# Tuning a nanobody against a DUF2513 protein

The target is a DUF2513 domain-containing protein from Peptoclostridium sp. Its modelled binding site spans helices and neighbouring loops, mixing hydrophobic side chains with polar and charged ones.

Target sequence: MELDIKHQVLFAIYSEYQKDIPNMQNVNFKSLDMDSLAFRVALLKLQNEGLIDGLVTCPPGTRLAEKVKALLMEGVMPTREGIEYVERKLEVARDLSGREKLKLVSDKLGRLGYEILKEFVAAQFK

Starting nanobody: QVQLVESGGGLVQPGRSLRLSCAASGYIFGLFAMAWYRQAPGKQRELVASISGSGRTKYADSVKGRFTISRDNGKNTVYLQMNSLKPEDTAVYYCNVKGTNYWGQGTQVTVSS

Here is the predicted structure of the unmutated complex.
């Protein structure tokens, strides 16, 4: 399983969503240890693809450079399609509780996440 | 419900070593950067070390060369190896999901003769 920045951001939003009391401001460039611009671009891509919703952005027609300056996370949620996408990618059974889903996904990413992140970092320096 | 449970603190003599552990649950551990903070009596809480999901580390100047942060994403655990301990390292040590308000309860480290 490959993880790029877009997928890392989506999985982090999914992780927060599965908590009893989510706070999407916990998903940020510091907690994911990534470039702030890359994080913001990933959010815009995810919303354009219909995998998340609730991202507050600039009006339509605004240049990308300006859109990335005015993003608000607090209302962000994964869409039904976004949840299904993550659960299909990670082979998570739909009938599990949120706690069970988080543990299963964390265990899977704990085995695979380091190598995927390492490949991603190496590719950025070519 | 995010839970961070620190362990491994204790009373040790100067120059000795301790290894702290922080067991994490309730979130996808491997995606998030983790940090150790400490707070001595009457002082502000300060960053000791942090580690990204990919394993990149950062340290406070006061602990560089003596402390090592590491993680095991398969066990959802972050560690702090503390060597060459000094009395000024005496504090409660807290585990934190970096950039968030998720904290452990803390573990006491006391360095004294």
């Amino acid at each position: 399983m490959e993880l790029d920045i877009k997928h890392q951001v989506l999985f982090a939003i999914y992780s927060e969503y599965q908590k009893d009391i989510p706070n999407m401001q916990n998903v940020n460039f510091k907690s994911l240890d990534m470039d702030s611009l890359a994080f913001r671009v990933a959010l815009l891509k995810l919303q354009n693809e219909g995998l998340i919703d609730g991202l507050v952005t600039c009006p339509p027609g605004t240049r990308l450079a300006e859109k990335v300056k005015a993003l608000l996370m607090e209302g962000v949620m994964p869409t039904r399609e976004g949840i299904e996408y993550v659960e299909r990618k990670l082979e998570v059974a739909r009938d599990l509780s949120g706690r069970e889903k988080l543990k299963l996904v964390s265990d899977k990413l704990g085995r695979l996440g380091y190598e995927i992140l390492k490949e991603f970092v190496a590719a950025q320096f070519k | 419900q995010v839970q961070l449970v620190e362990s491994g603190g204790g009373l040790v003599q100067p120059g000795r070593s301790l290894r702290l552990s922080c067991a994490a649950s309730g979130y996808i551990f491997g995606l998030f950067a983790m940090a150790w903070y400490r707070q001595a009596p009457g002082k502000q809480r300060e960053l000791v070390a942090s580690i990204s999901g990919s394993g990149r580390t950062k340290y406070a100047d006061s602990v560089k060369g003596r402390f090592t942060i590491s993680r095991d994403n398969g066990k959802n655990t972050v560690y702090l190896q503390m060597n060459s301990l000094k009395p000024e390292d005496t504090a409660v040590y807290y585990c934190n999901v970096k950039g968030t308000n998720y904290w452990g309860q803390g573990t006491q480290v006391t360095v004294s003769s």

Every effect described here rests on a model's rating of a predicted interface, so neither structures nor outcomes are measured. Residues are numbered sequentially along each chain, not by an antibody scheme. Each variant is built on and compared with the current lead, initially the starting nanobody.

## F32I and G53K

What happens with F32I in the binder's CDR1 loop and G53K in CDR2? The pair is predicted to destabilize the complex severely. F32 originally rests against target A12, S31 and L32, while G53 has no lasting partner. Losing the ring may cost packing, but the variant cannot be placed reliably, and either mutation could be responsible.

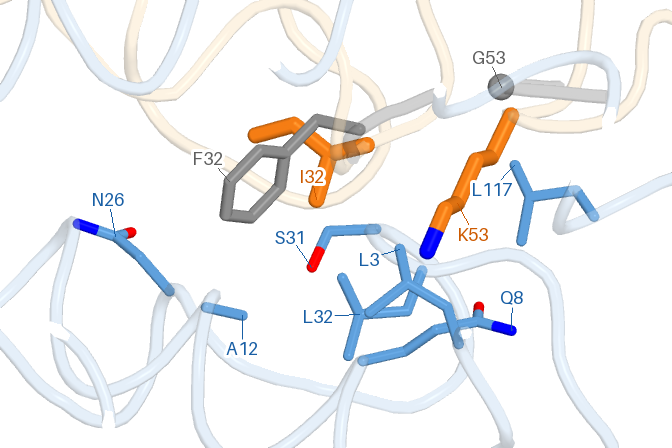
F32I and G53K overlaid on the lead's pose, with old side chains gray, new ones orange and target residues, including A12, S31 and L32, blue. Here and below, any dashes link polar atoms that lie close in one sampled model; the text goes by what most predictions agree on, which may be fewer bonds.

## L31Y

How does CDR1 respond to L31Y? The mutation is predicted to be highly damaging. Leucine sits among target F11, A12 and L109, and tyrosine leaves the binding mode uncertain. Its hydroxyl may suit this greasy patch poorly.

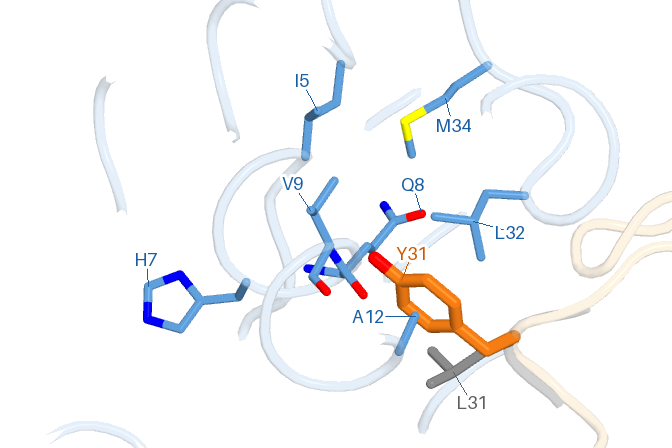
L31Y superimposed on the lead's pose near target Q8, A12 and L32.

## L31F

What about L31F, a ring without the hydroxyl? Strong destabilization is predicted. Leucine's contacts with target F11, A12 and L109 give way to no dependable arrangement, so the hydroxyl alone seems unable to explain the previous result.

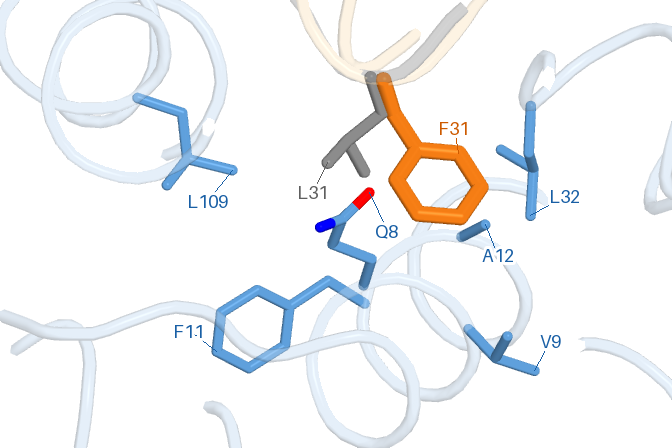
L31F laid over the lead's pose beside target F11, A12 and L109.

## G53K

What does G53K do alone in CDR2? It is predicted to be very damaging. Glycine has no steady contact to lose, and the variant has no clear pose, so contacts offer no explanation. The loop may need glycine's small size or flexibility.

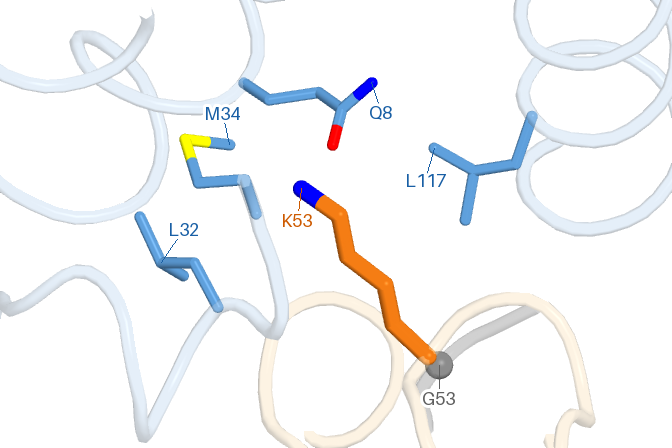
G53K overlaid on the lead's pose near target Q8, L32 and M34.

## I28P and S54D

How do I28P in CDR1 and S54D in CDR2 fare? Together they are predicted to destabilize the complex greatly, leaving its geometry unresolved. In the lead, I28 nestles against target S15, L102, V105, S106 and L109 and hydrogen-bonds to S15 through its backbone; S54 only grazes target Y114. Proline lacks a backbone NH and could disrupt that bond, though the aspartate may also contribute.

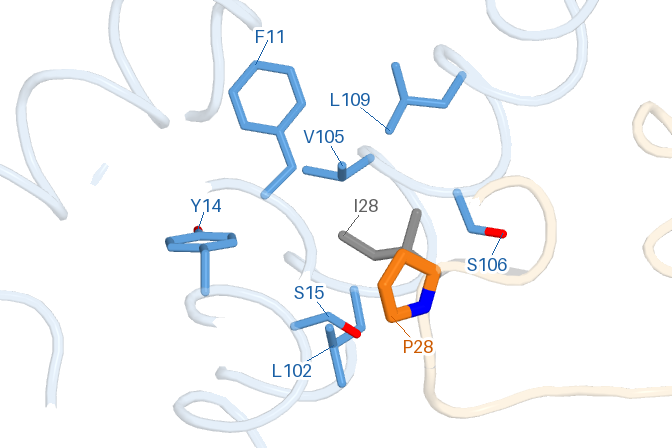
I28P superimposed on the lead's pose among target S15, L102 and V105.

## L31Q and T100F

What follows from pairing L31Q in CDR1 with T100F in CDR3? Heavy damage is predicted, and no credible pose emerges. Glutamine puts a polar group where leucine meets target F11, A12 and L109, while phenylalanine adds bulk where threonine touches target N26. Either could be the problem.

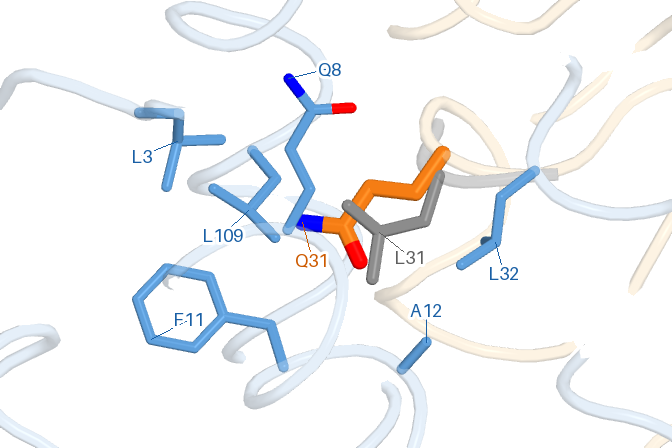
L31Q laid over the lead's pose near target F11, A12 and L109.

## I28Y

Does I28Y suit CDR1? It is predicted to destabilize the complex sharply. With no trustworthy placement for the variant, one can only infer that tyrosine fits poorly into isoleucine's niche between target S15, L102 and V105.

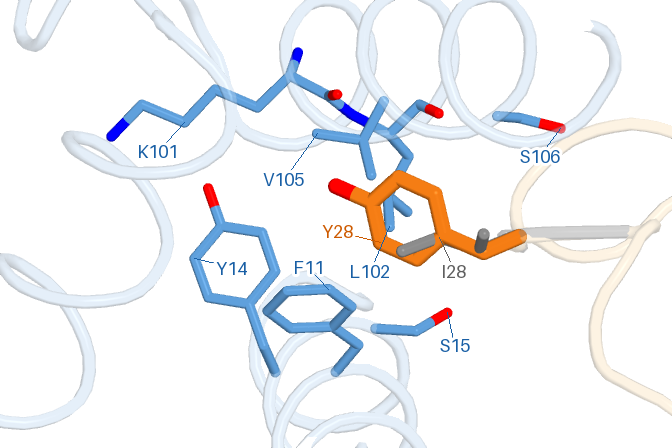
I28Y overlaid on the lead's pose beside target Y14, S15 and L102.

## T100P

How does CDR3 take T100P? The prediction is severe damage. Threonine leans on target N26, whereas the proline variant has no convincing docking geometry. Proline's restricted backbone may distort the loop.

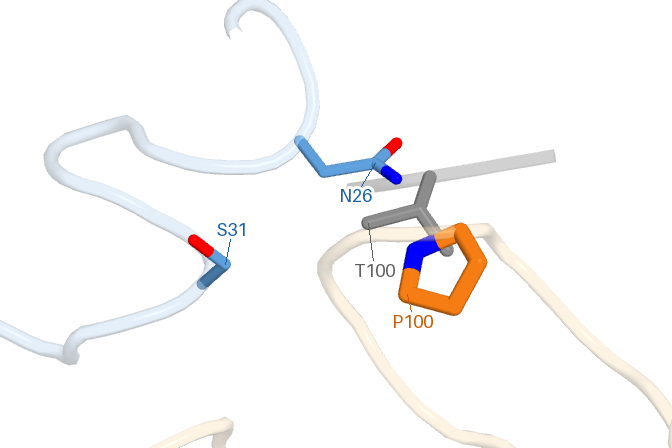
T100P with target N26 and S31.

## I28L and S54G

What comes of I28L in CDR1 plus S54G in CDR2? This pair is predicted to be strongly destabilizing, with an uncertain pose. Leucine keeps the hydrophobicity but moves the branch, so shape may matter against target L102 and V105. However, glycine also removes serine's light touch on target Y114, and the effects cannot be separated.

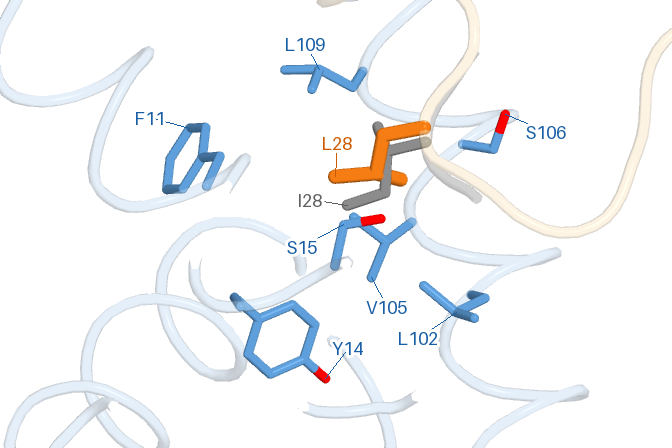
I28L among target S15, L102, V105 and L109.

## G30I and S54N

What do G30I in CDR1 and S54N in CDR2 bring? They are predicted to stabilize the complex, and this variant becomes the current lead. Where glycine has no consistent contact, I30 reaches target L109, G113 and Y114. N54 also settles against Y114, which serine only brushes.

Elsewhere, binder N101 gains a hydrogen bond to target N26, while I28 loses packing with target S106 and L109, and L31 with L109. Covering more hydrophobic surface plausibly outweighs these losses, although neither mutation can be credited alone.

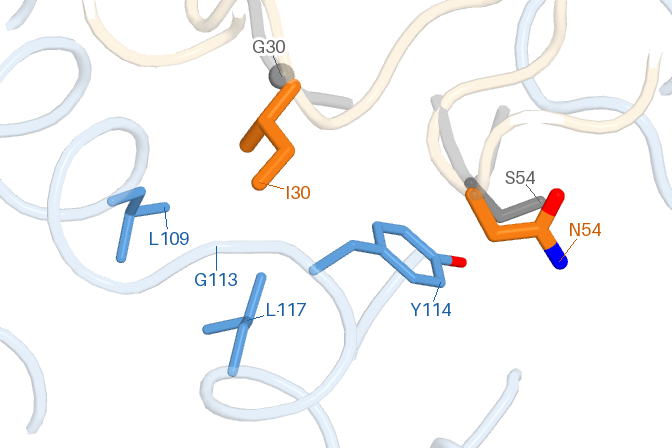
G30I and S54N beside target L109, G113 and Y114.

## I30Q and G53Y

How does the new lead handle I30Q in CDR1 with G53Y in CDR2? The combination is predicted to be highly damaging and yields no reliable pose. Glutamine may undo isoleucine's hydrophobic packing on target L109, G113 and Y114, while tyrosine may crowd a spot where glycine just skims Y114.

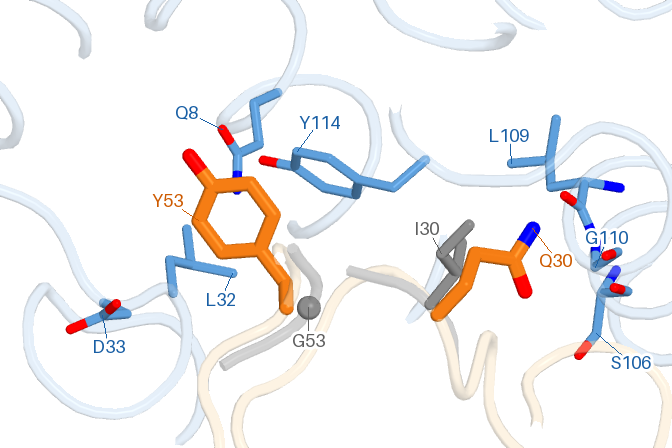
I30Q and G53Y superimposed on the lead's pose near target L32, L109 and Y114.

## S52R

What is the effect of S52R in CDR2? It is predicted to destabilize the complex. Arginine keeps serine's packing against target D33 and adds a salt bridge to it, but binder R56 loses its own bridge to D33. The two arginines may be competing for one carboxylate.

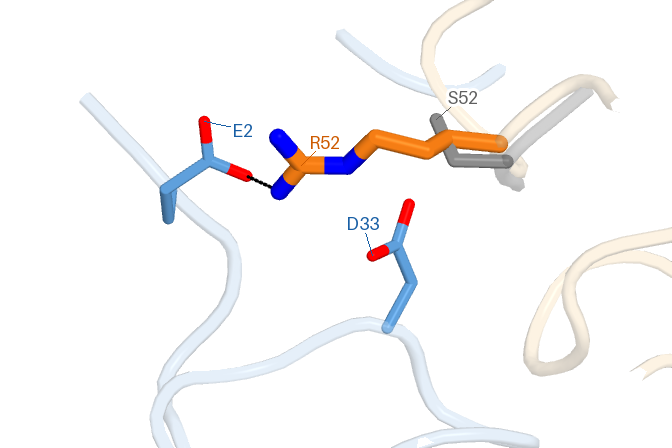
S52R with target E2 and D33.

## L31F with I30 and N54 in place

How does L31F behave in this version of CDR1? Here it is predicted to be advantageous, and it is carried forward. Leucine at this stage packs only against target F11, while phenylalanine spans F11, L109 and L117. Binder I28 gains contact with target Y14 and S106, and F32 with S15, although hydrogen bonds from binder N101 to target N26 and Y102 to E16 disappear.

The same mutation is predicted to be very damaging in the starting nanobody. Perhaps G30I and S54N shift the loop enough to accommodate the ring.

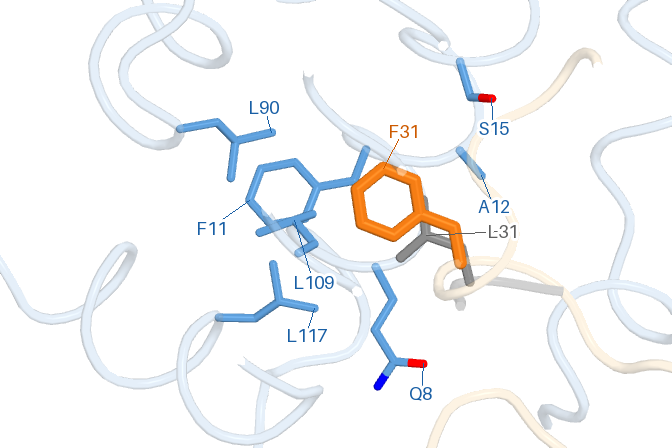
L31F among target F11, L109 and L117.

## F29L

Does F29L matter in CDR1? A large destabilization is predicted. Phenylalanine scarcely meets target S106, and leucine has no steady contact. Nearby, however, binder I28 loses its packing on target Y14 and S15 and its backbone bond to S15, while Y27 picks up target K19. F29 may therefore support the loop's shape from within.

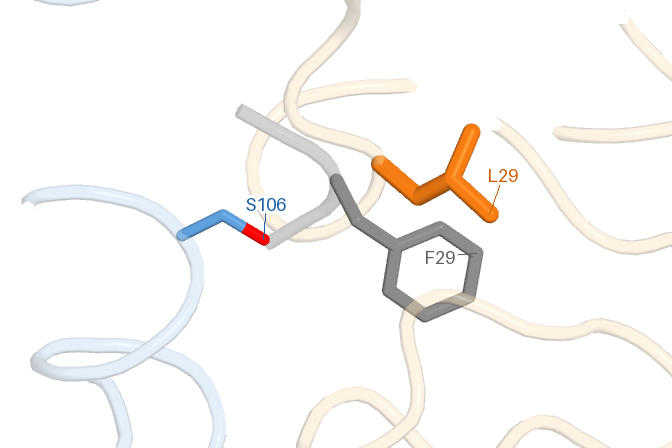
F29L beside target S106.

## Y102Q

What does Y102Q do in CDR3? It is predicted to stabilize the complex and joins the current lead. Glutamine retains tyrosine's hydrogen bonds to target K19 and N26 without the packing on N26, and framework Q1 gains a hydrogen bond to the backbone of target I21. A slimmer polar side chain may let the nanobody's N-terminus settle closer.

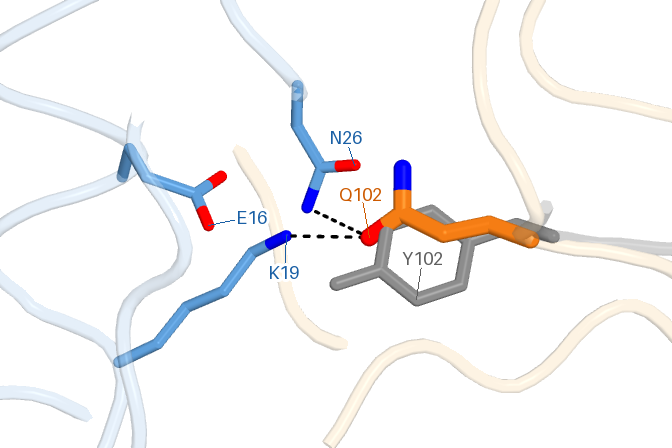
Y102Q with target E16, K19 and N26.

## Y27L and F31Y

How do Y27L and F31Y act together in CDR1? They are predicted to be severely damaging, so the lead is unchanged. L27 trades tyrosine's glancing contacts for a backbone hydrogen bond to target S106. Y31 keeps phenylalanine's partners, adds target L3, H7 and Q8, and hydrogen-bonds to H7.

Despite these and other gains, binder I28 loses contact with target S106, and K58 its salt bridge to target D33. Burying a hydroxyl may cost more than it returns, but Y27L could also be responsible.

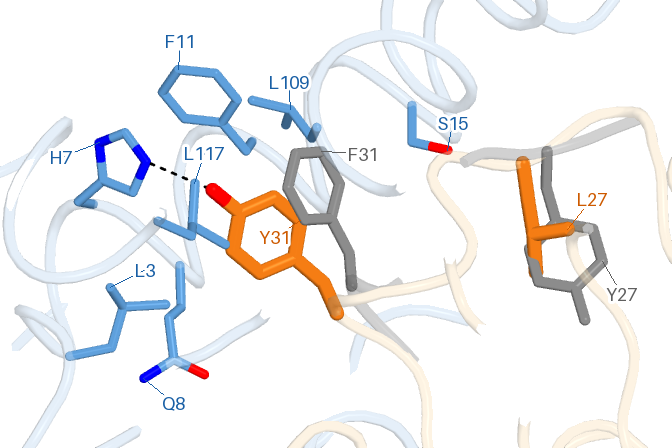
F31Y and Y27L with target H7, F11, S15 and L109.

## The resulting design

The best design carries G30I, L31F, S54N and Y102Q. Together they are predicted to stabilize the complex greatly relative to the start, with a confidently modelled interface.

Final sequence: QVQLVESGGGLVQPGRSLRLSCAASGYIFIFFAMAWYRQAPGKQRELVASISGNGRTKYADSVKGRFTISRDNGKNTVYLQMNSLKPEDTAVYYCNVKGTNQWGQGTQVTVSS

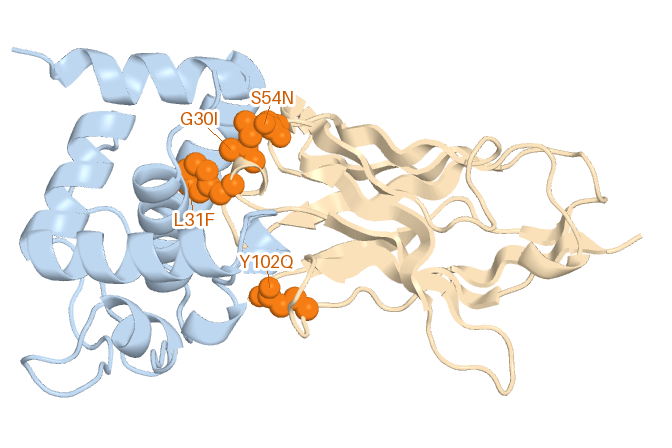
The final complex, with the target pale blue, the binder pale orange and the mutated side chains as orange spheres.

## What this target wants from a binder

The predictions favor a hydrophobic CDR1 against the target's helices: I28 on L102 and V105, I30 on L109 and Y114, F31 on F11, L109 and L117, and F32 on A12 and L32. Binder F29 appears to brace this loop, and F31 is favored only in the background containing I30 and N54.

Around that core, they favor polar partners: binder N54 for target E2 and Y114, positively charged R56 and K58 for target D33, framework N76 for target S106 and D107, and Q102 for target K19 and N26.

They argue against replacing binder I28, F29 or G53, and against polar groups at 31, arginine at 52 or proline at 100, though some of that evidence comes from paired mutations. Added contacts alone do not ensure a better predicted complex, especially when existing ones are displaced.